Design review of an antibody Fv against a DUF2535 family protein

The binder covers a mostly helical surface of a DUF2535 family protein from Bacillaceae, where nonpolar side chains lie beside polar and basic ones.

Target sequence, which may be one domain of the protein: MLTKTIEFKSKYGRKVKISEVPVLKKDSPLYLRVNLRLHQFITKVMNHNEPKTIFSFREHLKRTTKWSEYEEIYQSEELKNNA

Starting Fv: VH: EVQLQQSGPELVQPGASVKISCKTSGYSFTNDFYHWVKQSHGKSLEWIGGIHELLDFLSYKQSFKDKATLTVDKSSSTAYMELNSLTSEDSAVYYCATGFLEYWGQGTLVTVSA VL: DILLTQSPAILSVSPGERVSFSCRASQSVGGDLHWFQQRINGSPRLLIEYATTLQSGIPSRFSGSGSGTDFTLTINSVESEDIADYYCQQDDNLPLTFGSGTKLEIK

All structures here are computed, and every effect on binding is a prediction rather than a measurement. Numbering runs sequentially along each chain and follows no antibody scheme. Binder residues carry the prefix VH or VL, and unprefixed residues belong to the target.

At the start, VH covers target residues Tyr31, Leu32, Asn35, Leu36, Leu38, His39 and Gln40, largely through leucines and phenylalanines. VL shares Leu32, Leu36 and Gln40 and sets aspartates against Arg33 and Arg37. Each step is compared with the template, the best design up to that point.

Step 1. VH F100L and VL E49Y are made together. VH Phe100, in CDR-H3, rests against Leu36, His39 and Gln40, while framework residue VL Glu49 has no lasting contact. It seems from the prediction that the pair is strongly favorable to binding, and it enters the template. The binder repositions, with VH Leu100 against Gln40 and Thr43 and VL Tyr49 still off the target. VL Tyr50 reaches Lys44, and VL Asp91 gains a backbone hydrogen bond with Gln40. A smaller CDR-H3 side chain may allow better seating, but neither change is tested alone.

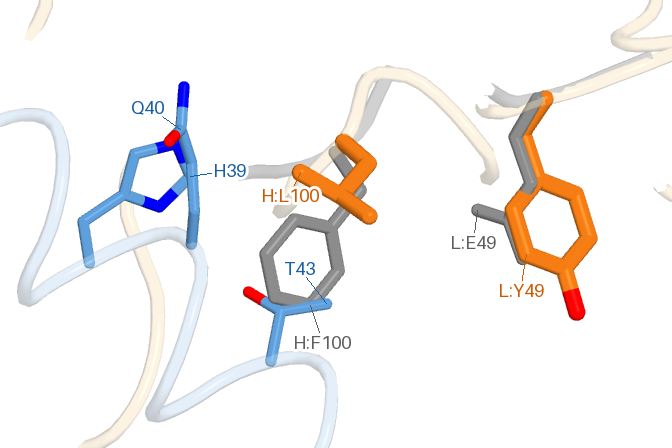
VH F100L and VL E49Y near target His39, Gln40 and Thr43, with the old binder laid onto the new pose, old side chains in gray, new ones in orange and target residues in blue. Throughout, dashed lines are the polar contacts of just the one model drawn; some don't hold up in repeat predictions, and the text doesn't count them.

Step 2. VH G99L replaces a CDR-H3 glycine that only grazes His39 and Thr43. The prediction for G99L: a much worse binder, so the template stands. The variant has no reliable placement on the target. Glycine lets a loop lie close to a helix and bend in unusual ways, and leucine may prevent either.

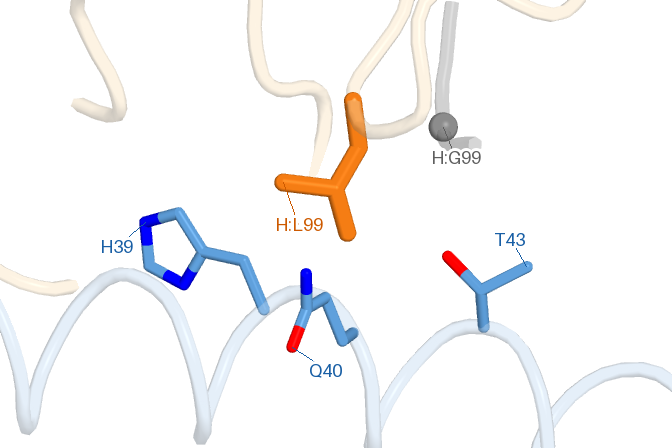
VH G99L with target His39, Gln40 and Thr43.

Step 3. VL D32L replaces a CDR-L1 aspartate that forms a salt bridge with Arg37. If the change goes ahead, the template is predicted to be outperformed, so it is carried forward. VL Leu32 only brushes Arg37 and Gln40, and VL Tyr50 leaves Lys44. These contacts do not explain the gain, though the salt bridge may not have repaid the cost of taking a charge out of water.

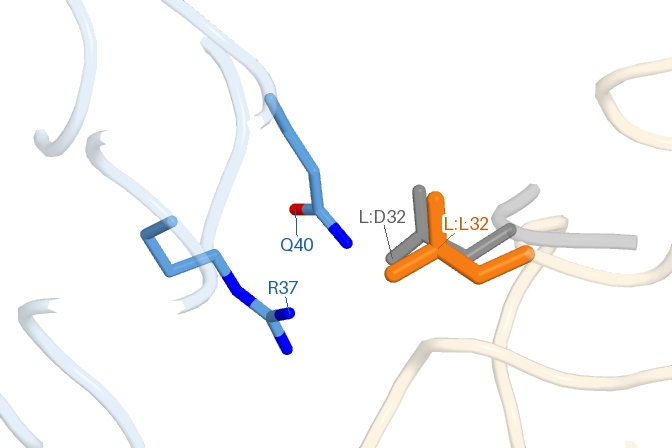
VL D32L with target Arg37 and Gln40.

Step 4. VH H52G/E53T alters CDR-H2, where VH His52 lies against His39 and VH Glu53 stays clear of the target. After these changes, the binder is expected to show a gain in affinity, and both join the template. Neither new residue holds a contact, but the pose moves again. VH Phe29 meets Thr43, VH Phe33 regains Leu36 and VH Leu55 regains Asn35, while contacts with Phe8, Ile42 and Tyr31 are given up by VH Leu54, VH Leu55 and VH Phe57 respectively. The benefit is probably indirect, perhaps from giving neighboring side chains room to settle.

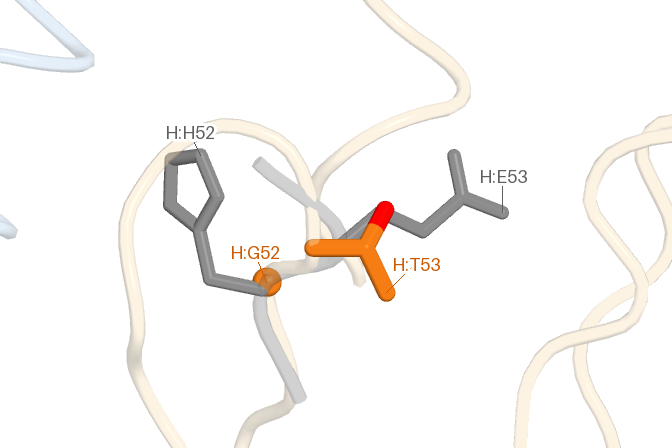
VH H52G/E53T, with the old binder laid onto the new pose and no target residue near enough to draw.

Step 5. VL L32G/Y50N changes two adjacent loops. In the current pose, VL Leu32 sits against Arg37, Thr64 and Thr65, and VL Tyr50 hydrogen bonds to Gln40 while leaning on His60 and Thr64. Introducing the pair sharply lowers predicted affinity, and it is dropped. The binder shifts, VL Gly32 holds no contact and VL Asn50 scarcely reaches Arg37. Farther off, VH Asp56 loses its salt bridge to Lys26. Removing both large side chains likely leaves this edge of the interface unsupported.

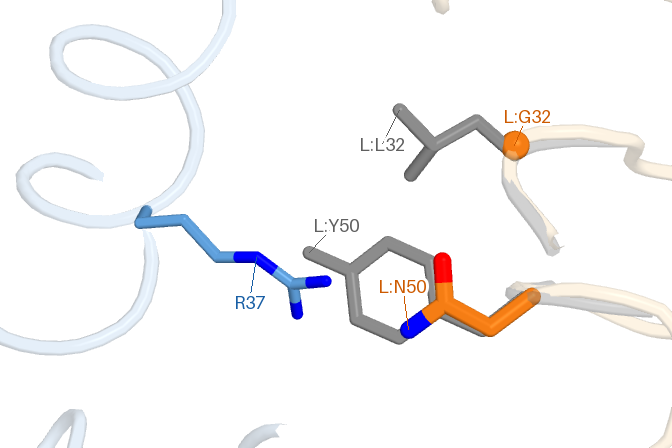
VL L32G/Y50N near target Arg37, with the old binder laid onto the new pose.

Step 6. VH F29L/N31D falls in CDR-H1. VH Phe29 spans His39, Ile42, Thr43 and Met46, whereas VH Asn31 makes no regular contact. Placed in the template, the pair leaves computed binding about where it was, and is not adopted. VH Leu29 keeps only Met46, and VH Asp31 stays off the target. The ring's broad contact may be worth less than it looks, unless the second change compensates.

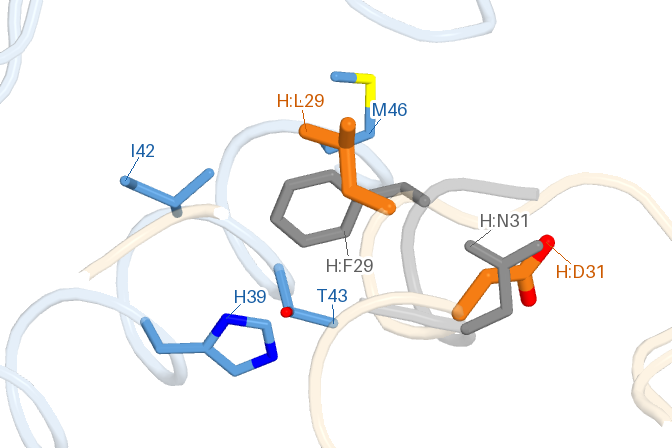
VH F29L/N31D with target His39, Ile42, Thr43 and Met46.

Step 7. VH F29L, removing the same ring, now comes with VL N93S, at a CDR-L3 asparagine that skims Arg33. It seems that this combination is inconsequential for predicted binding, and the template is retained. VH Leu29 has no persistent contact this time, and VL Ser93 skims Arg33 as its predecessor does. The same result with a different partner suggests that the ring is dispensable.

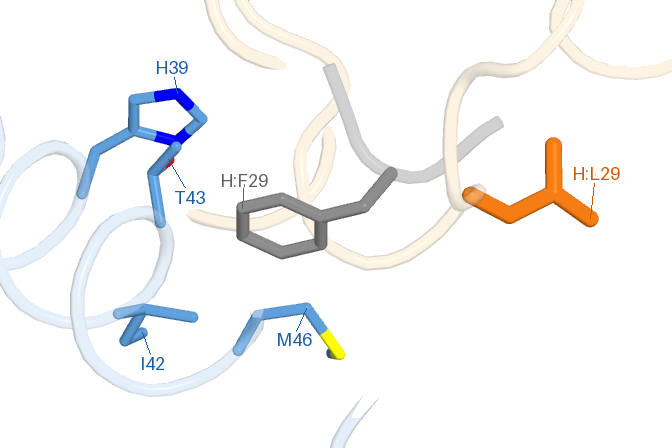
VH F29L with target His39, Ile42, Thr43 and Met46.

Step 8. VH G99I revisits the CDR-H3 glycine, which now makes a backbone hydrogen bond with Gln40. The modelled result of G99I: a worse binder, which is set aside. VH Ile99 touches His39, Gln40 and Thr43, but the hydrogen bond is gone. So are the hydrogen bonds from VH Asp56 to Tyr31 and from the VL Gly31 backbone to Thr64. The branched side chain may gain local contact at the expense of fit elsewhere.

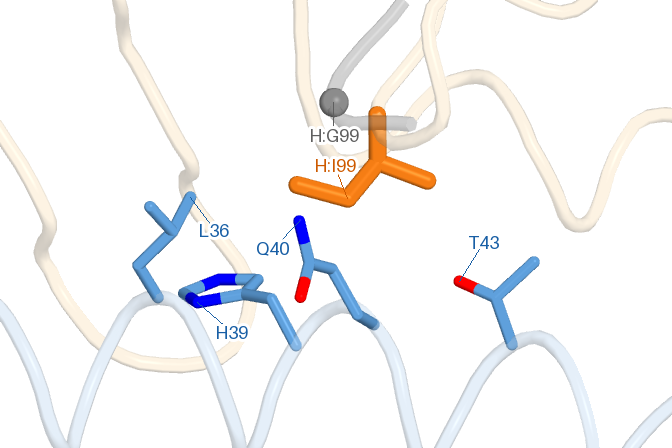
VH G99I with target Leu36, His39, Gln40 and Thr43.

Step 9. VH Y27T accompanies VL D92P. VH Tyr27 lies against Lys11 and Met46. VL Asp92 holds Arg33 through a salt bridge and a backbone hydrogen bond, although it is also near the like-charged Glu69. If these changes go ahead, the template is expected to remain by far the better binder, so it stays. No dependable pose emerges. Proline removes the charge and constrains the CDR-L3 backbone, while threonine removes an aromatic surface, and either could be responsible.

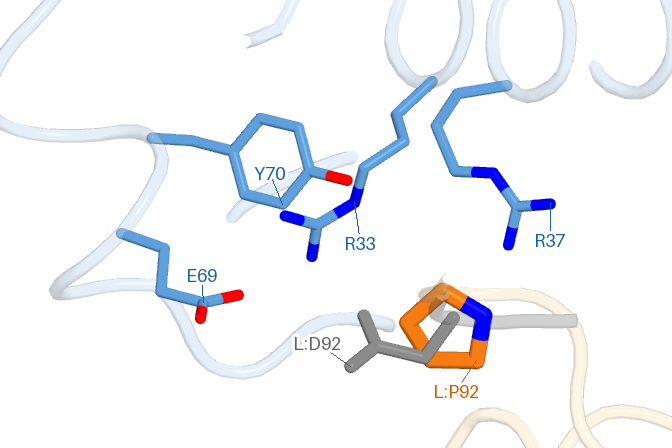
VL D92P with target Arg33, Arg37, Glu69 and Tyr70, the variant laid onto the earlier design's pose.

Step 10. VL S28G/D92S replaces the same aspartate facing Arg33, along with a CDR-L1 serine in faint contact with Lys66. After these changes, the binder shows a large predicted loss in affinity, and neither is kept. VL Ser92 has a backbone hydrogen bond with Arg37 but no hold on Arg33, and VL Gly28 is out of contact. The lost salt bridge is a plausible cause shared with step 9, though the glycine could also loosen its loop.

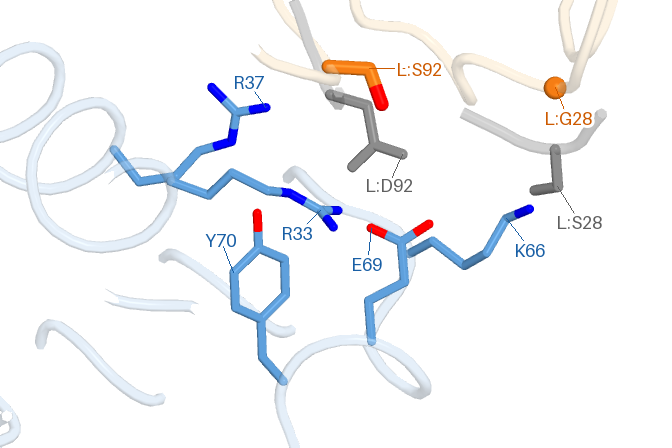
VL S28G/D92S with target Arg33, Arg37, Lys66, Glu69 and Tyr70.

Step 11. VH G99A and VL L32F enlarge the glycine bonded to Gln40 and the leucine against Arg37, Thr64 and Thr65. Introducing them greatly lowers computed affinity, and the template carries on. VH Ala99 keeps the hydrogen bond and adds contact with His39 and Gln40, while VL Phe32 has the same partners as the leucine. The local contacts offer little explanation, but the neighboring backbone bond from VL Gly31 to Thr64 disappears, hinting that extra bulk disturbs the fit.

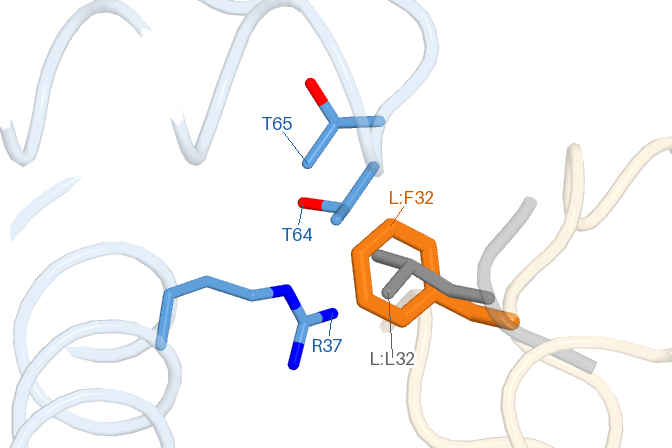
VL L32F with target Arg37, Thr64 and Thr65.

Step 12. VH D56E and VL D91N alter two aspartates. VH Asp56 forms a salt bridge with Lys26, lies against and hydrogen bonds to Tyr31, and has a backbone bond with Asn35. VL Asp91 holds Arg37 by a salt bridge and a backbone bond, and hydrogen bonds to Gln40. Placed in the template, the pair shifts predicted binding very unfavorably and is discarded. VH Glu56 keeps the charge but none of the contacts, which suggests that length matters. VL Asn91 retains Gln40 but releases Arg37, which pairs with VL Asp92 instead. Both losses may contribute.

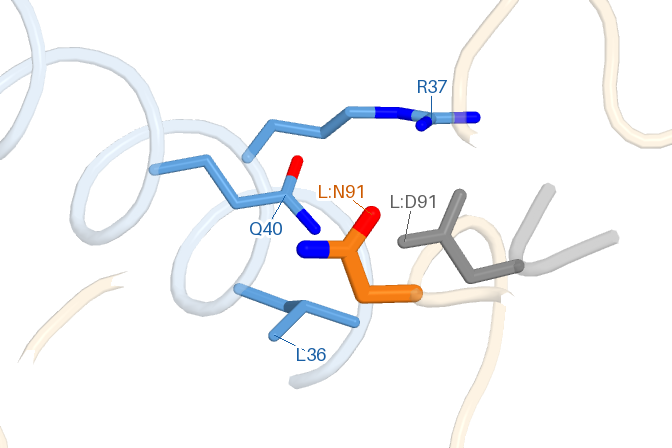
VL D91N with target Leu36, Arg37 and Gln40.

Step 13. VH G99R and VL D91L replace two residues that hydrogen bond to Gln40, the second also paired with Arg37. It seems from the modelling that they are highly unfavorable to binding, so the template is unchanged. The complex cannot be placed with confidence. Arginine presumably crowds the glycine site, and leucine cannot supply the aspartate's polar interactions, but their effects cannot be separated.

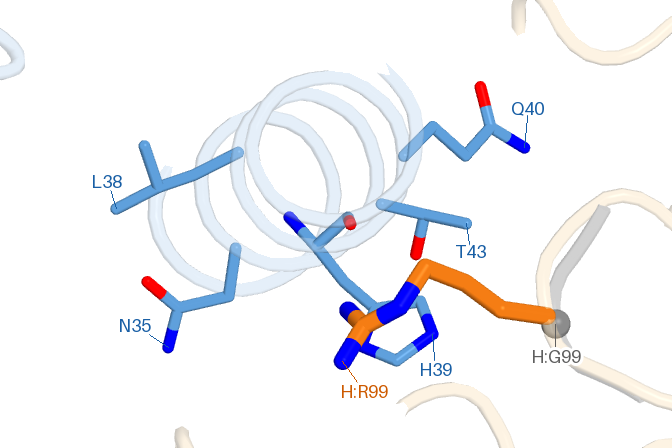
VH G99R with target Asn35, Leu38, His39, Gln40 and Thr43, the variant laid onto the earlier design's pose.

Step 14. VH D56N neutralizes the aspartate engaging Lys26, Tyr31 and Asn35, and VL N93L replaces the asparagine at the fringe of Arg33. The forecast for the pair: a worse binder, not taken forward. VL Leu93 now rests on Arg33, but VH Asn56 disengages and VL Tyr50 loses its bond to Gln40. Read with step 12, this suggests that VH position 56 needs both the charge and the short reach of aspartate.

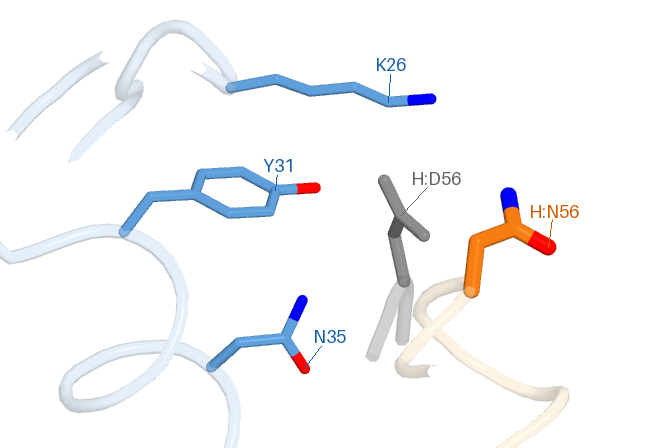
VH D56N with target Lys26, Tyr31 and Asn35.

Step 15. VH F57M comes with VL L32T. VH Phe57 covers target Leu32 and Leu36, and VL Leu32 contacts Arg37, Thr64 and Thr65. If both go ahead, the template is predicted to be much the better binder, and it is kept. VH Met57 preserves both leucine contacts and adds Asn35, whereas VL Thr32 reaches only Thr65. Thinner packing in CDR-L1 is a likely contributor, although flexible methionine may also be a poor substitute for the ring.

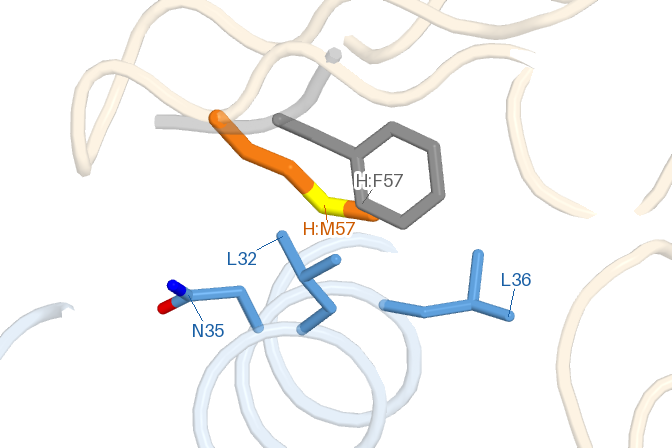
VH F57M with target Leu32, Asn35 and Leu36.

The best design overall comes from step 4 and carries VH H52G/E53T/F100L and VL D32L/E49Y. It is predicted to bind far better than the starting Fv, with a confidently modelled interface in which VL Tyr49 now touches Lys44.

Final Fv: VH: EVQLQQSGPELVQPGASVKISCKTSGYSFTNDFYHWVKQSHGKSLEWIGGIGTLLDFLSYKQSFKDKATLTVDKSSSTAYMELNSLTSEDSAVYYCATGLLEYWGQGTLVTVSA VL: DILLTQSPAILSVSPGERVSFSCRASQSVGGLLHWFQQRINGSPRLLIYYATTLQSGIPSRFSGSGSGTDFTLTINSVESEDIADYYCQQDDNLPLTFGSGTKLEIK

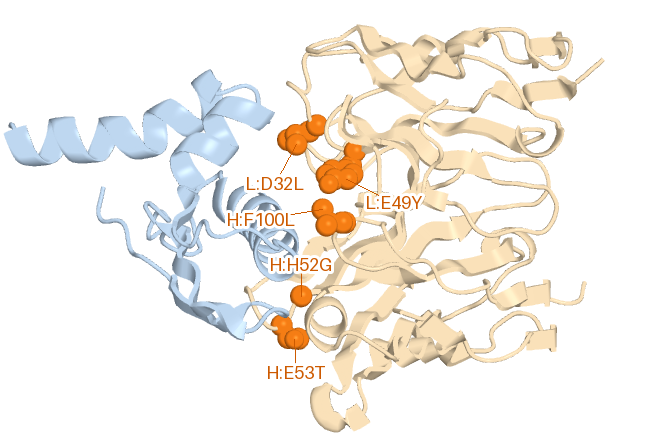
The final complex, with the target in pale blue, the binder in pale orange and side chains that differ from the start as orange spheres.

For this target, the predictions favor a nonpolar cover over the helix, bordered by well-placed aspartates. VH Phe33, VH Leu55, VH Phe57 and VL Leu94 together cover target Leu32, Leu36, Leu38 and His39. VH Asp56 faces Lys26 and Tyr31, VL Asp91 faces Arg37 and Gln40, and VL Asp92 faces Arg33. Every variant replacing one of these aspartates is predicted to bind worse, though each also carries a second change.

Near Gln40, the predictions favor glycine at VH 99, leucine at VH 100 and tyrosine at VL 50, along with the roomier CDR-H2 of VH Gly52 and VH Thr53. The evidence is most direct for VH Gly99 and for VL Leu32, which is preferred to aspartate despite the nearby Arg37. Glycine, threonine and phenylalanine at VL 32 all appear in pairs predicted to be much weaker, while VH 29 and VL 93 seem to tolerate conservative changes. The predictions argue against adding a side chain at VH 99, lengthening or neutralizing the interface aspartates, and stripping bulk from the VL residues that cover Thr64.